# Designing a minibinder against a PTS sugar transporter subunit IIA

The target, PTS sugar transporter subunit IIA from Alcaligenaceae: MVRVVLVMHQPLGSAFAHCAGHVLGCEPDIVLMDITPADSPEDKVIQLQAILAEAPATLVLTDIFGATPFNIARKAVEATQAQGARAELVTGTNLCMIIKALTGPRDNLQELVELVRASGAKGIVSACCTT

The starting design, an 86-residue minibinder: GSGRLSFSELSELFEELLSKSYNPRFSERALEQFEEFLEALENGEISDEEFRQTRDRYRLIFADQPEAFDALFRRIERQFGFKSSQ

Predicted structure:
Amino acid sequence: MVRVVLVMHQPLGSAFAHCAGHVLGCEPDIVLMDITPADSPEDKVIQLQAILAEAPATLVLTDIFGATPFNIARKAVEATQAQGARAELVTGTNLCMIIKALTGPRDNLQELVELVRASGAKGIVSACCTT
Amino acid sequence: GSGRLSFSELSELFEELLSKSYNPRFSERALEQFEEFLEALENGEISDEEFRQTRDRYRLIFADQPEAFDALFRRIERQFGFKSSQ
């Protein structure tokens, strides 16, 4: 089963999980790692590696490319992959992506990544009621 | 749409939305919940606000299939008399 982990600026991960619970009508199966300016990035990488090691496959979602939560997630995912475990990282997370991650196929990490990206992209629409 | 669809027919359309993109455990629960929703609609137990909230949640679930989603939910709105907008 693919595990879903949110690594984001506090309070975004927690807020997304709350919204996902409302949408799905049940406790979302999500591991949260909200990041603050007080956190040691090196300590968080170690903590995240331990989380990734607990599952056969993990999808890590971050809020924004290139920020501290992303860099923590990237380092932990790269270390996990180097040890032969399965982990993938997707950035730019919106609510559509989280809902697909929780409802999609949990037996194929690469398939889930592609579905999550597609749902995120389909959730971004320029409103056509402007003049 | 001119004719009413049965619960079985509406359930089949909903199952088509679930067909490839969802895990079996979620799909089984989602179908059960949708059938409960249909029963509540038939019994007149769903307010306009409750319908819109349910539609918004399903729109997020089926965000990658907007056309099929809209076709199903527009049919339900018409059949059960909800004003949605055109």

The target site has a hydrophobic patch of helical residues, including Val23, Leu95, Cys96 and Ile99. Nearby lie Lys100, Ser119, and a helix end where Thr103 leads into a loop at Gly104. The binder meets the patch with helix 3 and the loop after it, and reaches target Thr103 with the loop and helix around its own Asn23 and Phe26. All structures and binding outcomes here are predictions from modeled interfaces, not measurements.

## The binder's helix 1, helix 3 and adjoining loops

The first mutant changes Ser19 to Ala and ranks about level with the starting design, which remains the running best. Neither side chain at this helix 1 position keeps steady contact with the target, so the lost hydroxyl probably matters little.

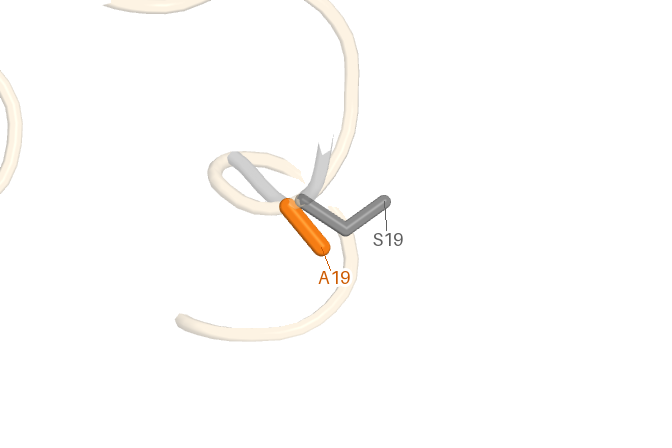
Ser19 to Ala, with no target residue close enough to draw; close-ups show old side chains in gray, new ones in orange and target residues in blue. Throughout, dashed lines are the polar contacts of just the one model drawn; some don't hold up in repeat predictions, and the text doesn't count them.

Arg57 to Tyr with Leu60 to Met ranks far lower. In helix 3, both original residues rest against target Val23, and Leu60 also reaches target Leu95. The mutant has no reliable pose, so its contacts cannot show which edit is responsible.

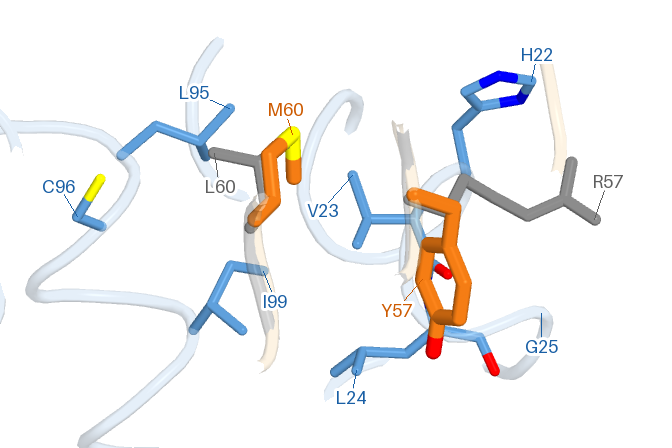
Arg57 to Tyr and Leu60 to Met, overlaid on the earlier pose near target Val23 and Leu95.

Ser21 to Leu with Asn23 to Gly is predicted to impair binding severely. Ser21 only grazes the target, but Asn23 hydrogen-bonds to the backbone of target Thr103 and Gly104. Glycine removes a polar side chain and may loosen the loop, though the mutant is too uncertainly placed to confirm this.

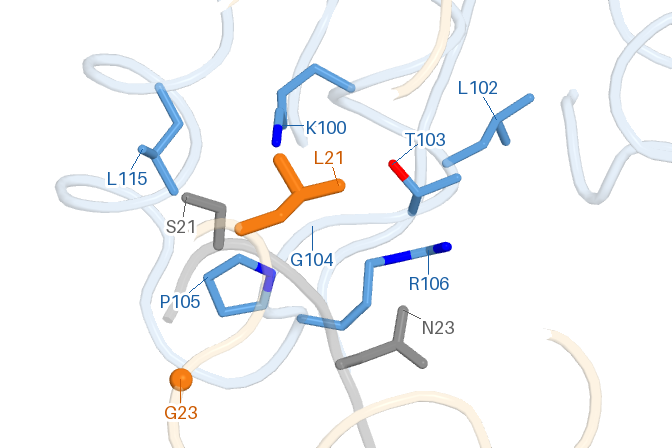
Ser21 to Leu and Asn23 to Gly, overlaid on the earlier pose near target Thr103, Gly104 and Pro105.

A mutant combining Arg57 to Met, Leu60 to Val, Ile61 to Val and Asp64 to His underperforms badly in silico. It shortens the side chains lying on target Val23, Leu95 and Ile99, and removes the acid that forms a salt bridge with target Lys100. No dependable pose emerges, and any of these changes could contribute.

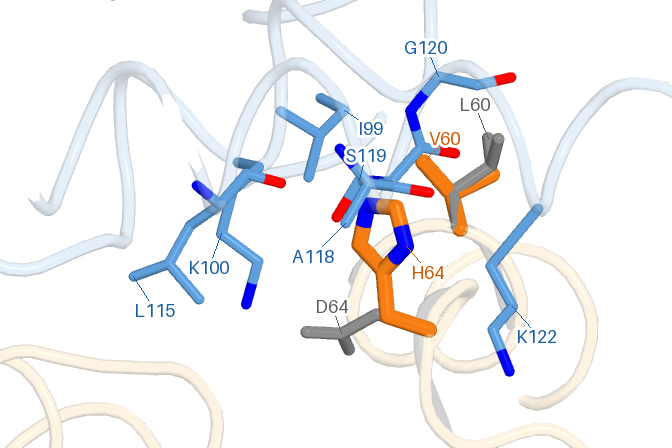
Leu60 to Val and Asp64 to His, overlaid on the earlier pose near target Ile99, Lys100 and Ser119.

Leu60 to Met alone leaves predicted binding about unchanged and is not kept. Methionine still touches target Val23 but lets go of target Leu95, and binder Ile61 loses target Ile99. This tolerance suggests that the earlier pair suffers from Arg57 to Tyr, alone or in combination with the methionine.

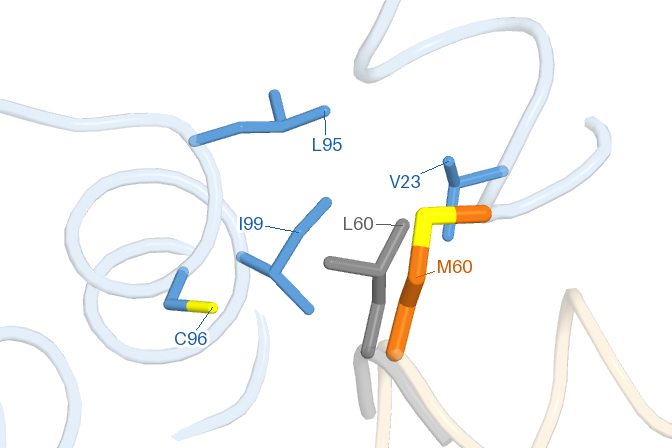
Leu60 to Met beside target Val23, Leu95, Cys96 and Ile99.

## The binder's helix 2 and the loop before it

Phe26 to Tyr with Arg29 to Lys ranks plainly lower than the running best. Phe26 lies against target Thr103, while Arg29 only brushes target Cys26. Both edits are chemically mild, and without a trustworthy pose the contacts do not explain the drop.

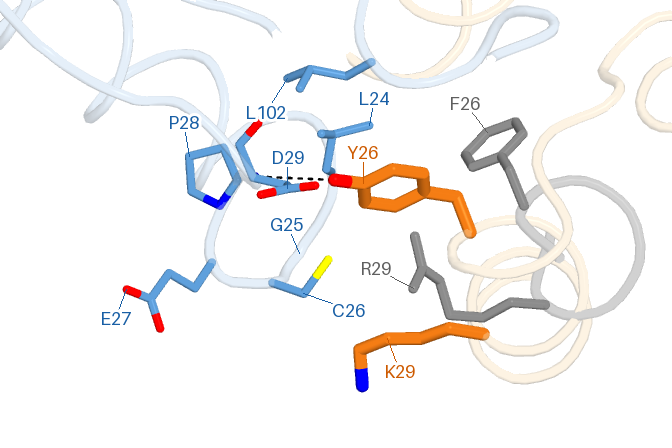
Phe26 to Tyr and Arg29 to Lys near target Leu24, Cys26 and Leu102.

Tyr22 to Trp is predicted to impair binding clearly. The tyrosine hydrogen-bonds to target Lys100 and leans on both that residue and target Thr103. The larger indole may fit poorly in this loop, although the mutant's placement is uncertain.

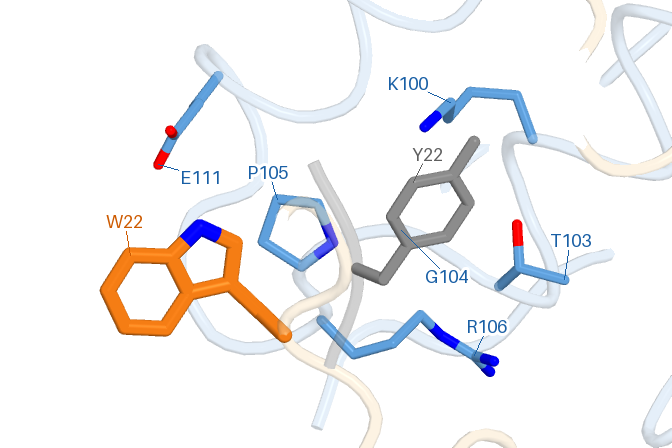
Tyr22 to Trp near target Lys100, Thr103 and Pro105.

With Asn23 to Gln and Arg29 to Glu, the design ranks far lower and has no well-defined pose. Glutamine keeps the amide but adds a carbon, which could misalign hydrogen bonds to the target backbone at Thr103 and Gly104. The charge reversal near target Cys26 is another possible cause.

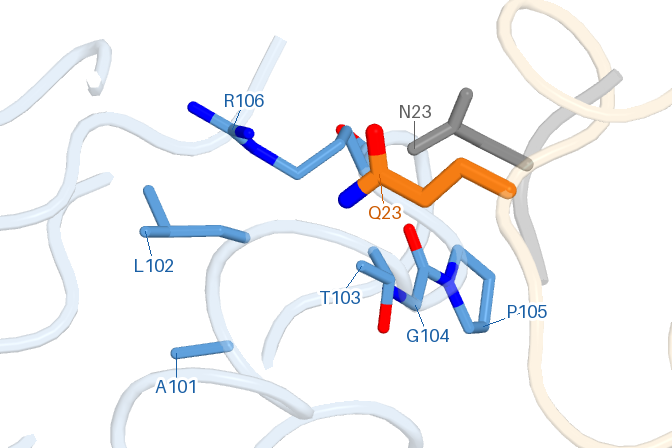
Asn23 to Gln, overlaid on the earlier pose near target Leu102, Thr103 and Gly104.

## The target's hydrophobic patch and its polar neighbors

Ile61 to Pro underperforms by a wide margin in silico. Isoleucine sits against target Ile99, whereas the mutant cannot be placed reliably. Proline lacks a backbone NH and probably distorts helix 3, so the cost may extend beyond that contact.

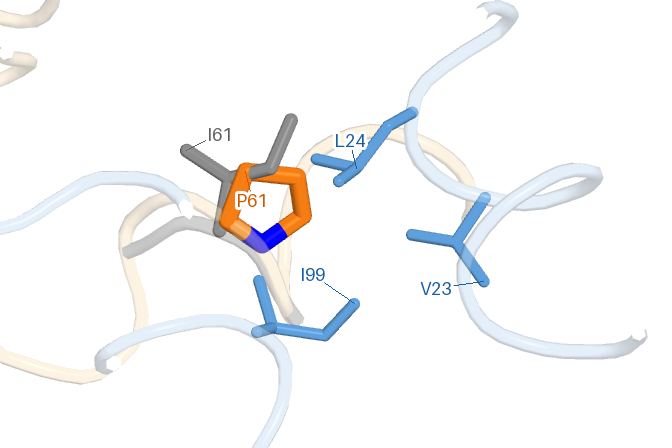
Ile61 to Pro beside target Val23, Leu24 and Ile99.

Asn23 to Tyr with Asp64 to Arg is predicted to impair binding heavily, and no credible pose results. A bulky ring replaces the small amide beside target Thr103 and Gly104. A positive charge also replaces the salt-bridge partner of target Lys100, making repulsion plausible.

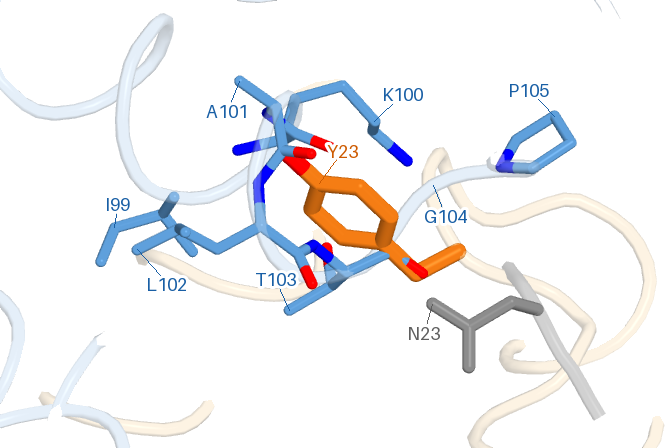
Asn23 to Tyr, overlaid on the earlier pose near target Lys100, Thr103 and Gly104.

Arg29 to Thr with Leu60 to Gly ranks much lower. Arg29 has only a glancing contact to lose, but glycine strips away the side chain covering target Val23 and Leu95 and tends to weaken helices. That makes it the likelier cause, though the pose is unresolved and neither edit is isolated.

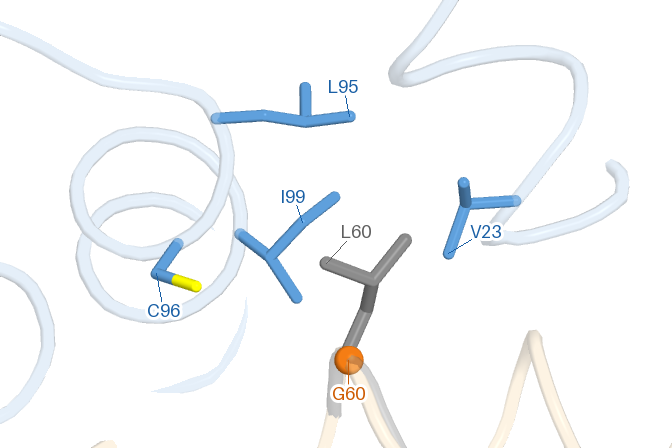
Leu60 to Gly, overlaid on the earlier pose near target Val23, Leu95 and Ile99.

Leu60 to Tyr with Ala63 to Ile clearly outperforms the starting design in silico and becomes the running best. Tyr60 keeps target Val23 and Leu95 and adds target Cys96. Ile63 holds target Cys96 as alanine did, while extending to target Ser119 and Lys122.

Elsewhere, binder Arg57 gains a hydrogen bond to the backbone of target His22, and binder Asp64 gains one to target Ser119. Binder Tyr22 stops leaning on target Lys100, and binder Ile61 leaves target Ile99. Broader coverage of the patch plausibly outweighs these losses, but the two edits share the credit.

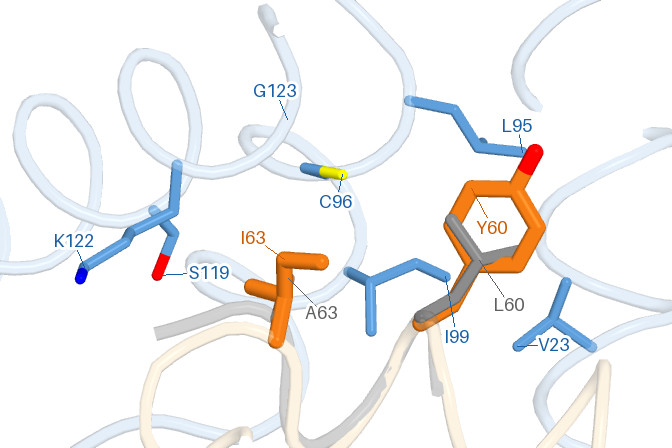
Leu60 to Tyr and Ala63 to Ile beside target Val23, Leu95, Cys96, Ser119 and Lys122.

Tyr22 to Phe with Arg57 to Glu ranks far below the new running best, with no reliable pose. Phenylalanine retains the ring that touches target Thr103. Glutamate, however, cannot replace arginine as a hydrogen-bond donor to the backbone of target His22 and Val23, so it is the stronger suspect.

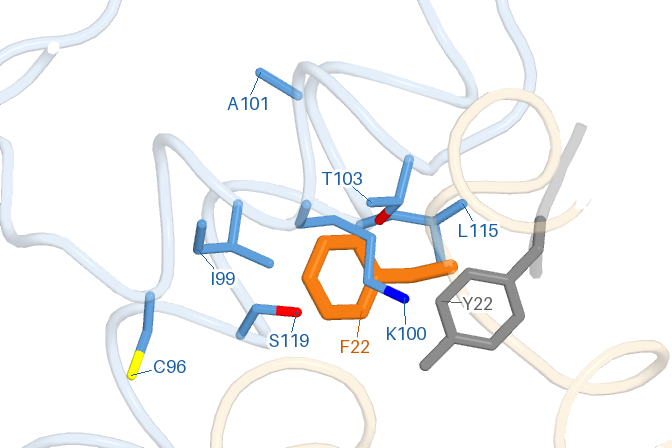
Tyr22 to Phe, overlaid on the earlier pose near target Lys100 and Thr103.

Combining Tyr22 to Phe, Phe26 to Val, Arg57 to Met and Asp64 to Gln is predicted to impair binding greatly. Valine offers target Thr103 less surface, methionine cannot form arginine's bonds to the target backbone, and glutamine has no charge to pair with target Lys100. The pose is indeterminate and the individual costs remain unknown.

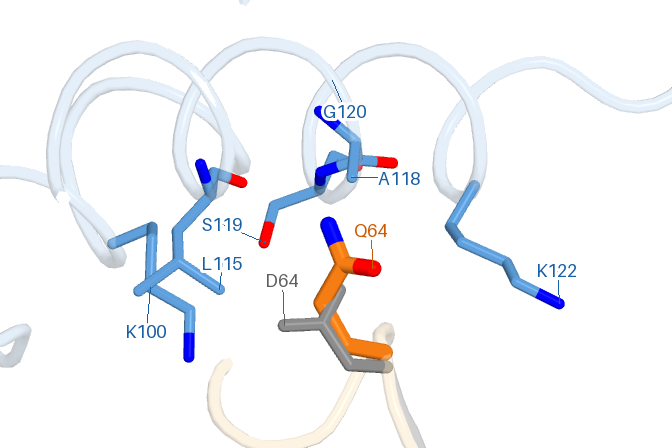
Asp64 to Gln, overlaid on the earlier pose near target Lys100, Ser119 and Lys122.

## The binder's tail and the interface rim

Ser85 to Asn ranks about the same as the running best and is set aside. The position lies in the binder's tail, where neither residue makes lasting contact with the target.

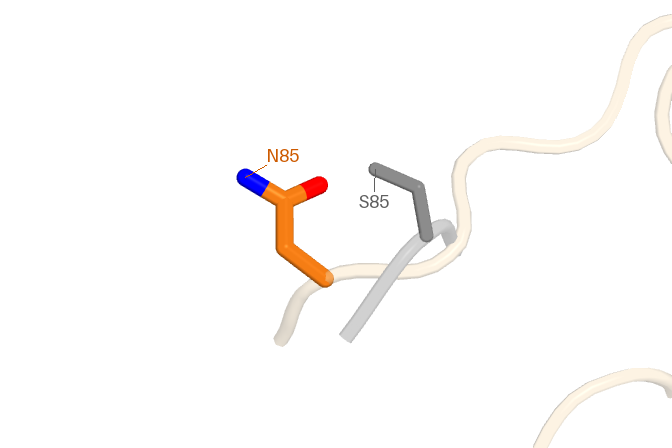
Ser85 to Asn, with the old binder overlaid on the new pose and no target residue close enough to draw.

Gln53 to Asp is predicted to improve binding clearly, and this mutant becomes the running best. Glutamine at this helix 3 position has no steady target contact, whereas aspartate hydrogen-bonds to target His22. The short carboxylate appears well placed to accept a bond from the histidine, and here a single edit accounts for the gain.

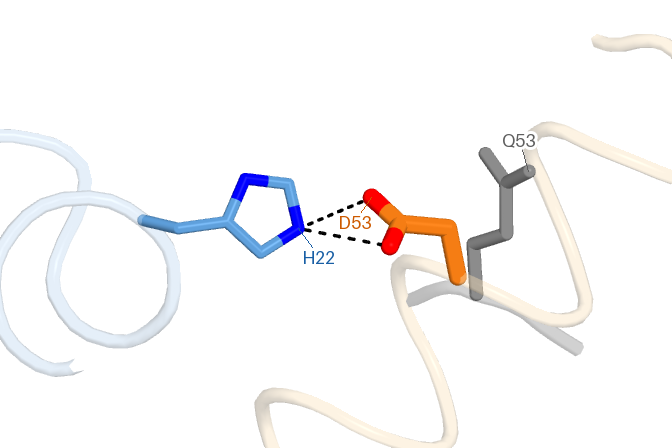
Gln53 to Asp beside target His22.

A mutant with Tyr22 to Gly, Ile46 to Val, Glu49 to Ala and Tyr60 to Leu ranks plainly higher, and all four edits are kept. Restored Leu60 covers target Val23, Leu95 and Cys96 and adds target Ile99. Binder positions 46 and 49 have no steady target contact before or after. Gly22 gives up the tyrosine's contact with target Thr103 and only skims the target's Gly104 to Arg106 loop.

Binder Asn23 trades its hydrogen bonds with target Thr103 for packing against it, and gains a bond to the backbone of target Leu102. Binder Arg29 settles against target Cys26, while binder Ser21 loses a hydrogen bond to target Lys100. Glycine may let the loop reseat, but no edit can be credited alone.

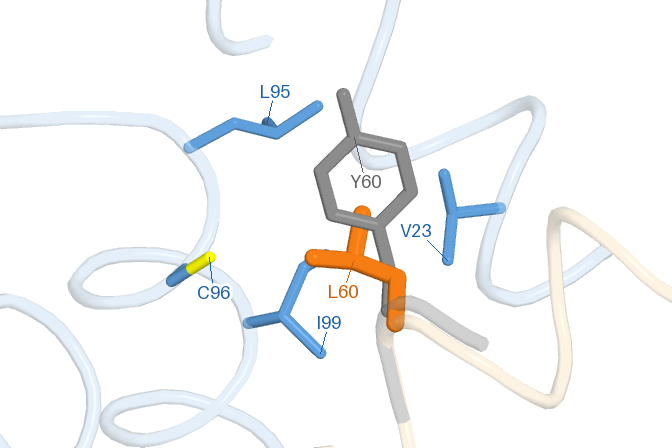
Tyr60 to Leu beside target Val23, Leu95, Cys96 and Ile99.

## The whole interface

This last mutant is the best overall, ranking far higher than the start with a confidently predicted interface. It carries Tyr22 to Gly, Ile46 to Val, Glu49 to Ala, Gln53 to Asp and Ala63 to Ile.

Final sequence: GSGRLSFSELSELFEELLSKSGNPRFSERALEQFEEFLEALENGEVSDAEFRDTRDRYRLIFIDQPEAFDALFRRIERQFGFKSSQ

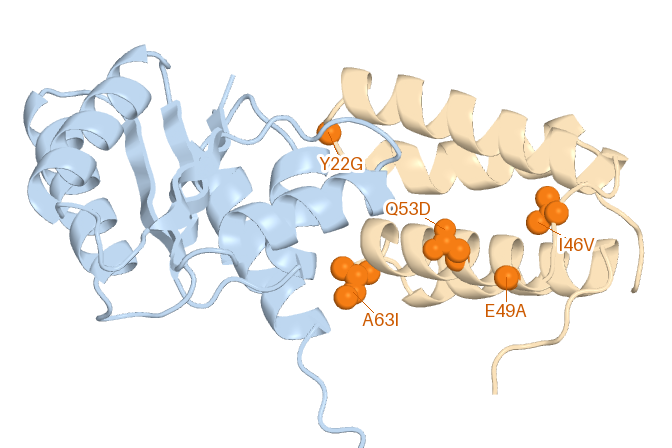
The final complex, with the target in pale blue, the binder in pale orange and side chains that differ from the start as orange spheres.

The predictions favor hydrophobic coverage of the target's patch. Binder Leu60 spans target Val23, Leu95, Cys96 and Ile99, and methionine or tyrosine can also be accommodated at that position. Binder Ile61 lies on target Val23 and Leu24, while binder Ile63 reaches target Cys96, Ser119 and Lys122.

Around the patch, the predictions favor matched polar partners: binder Asp53 for target His22, binder Arg57 for the backbone of target His22 and Val23, and binder Asp64 for target Lys100 and Ser119. Binder Asn23 bonds to the backbone of target Leu102 and Gly104, and binder Phe26 rests on target Thr103. Binder Gln33, never edited, bonds to the backbone of target Leu24 and Gly25. Binder position 22 needs no aromatic ring in the final design.

The results argue against tryptophan at binder position 22, proline at 61 and, less directly, glycine or valine at 60. Every mutant replacing binder Asn23, Phe26, Arg57 or Asp64 ranks lower, so these are worth preserving, although each was changed only alongside other edits.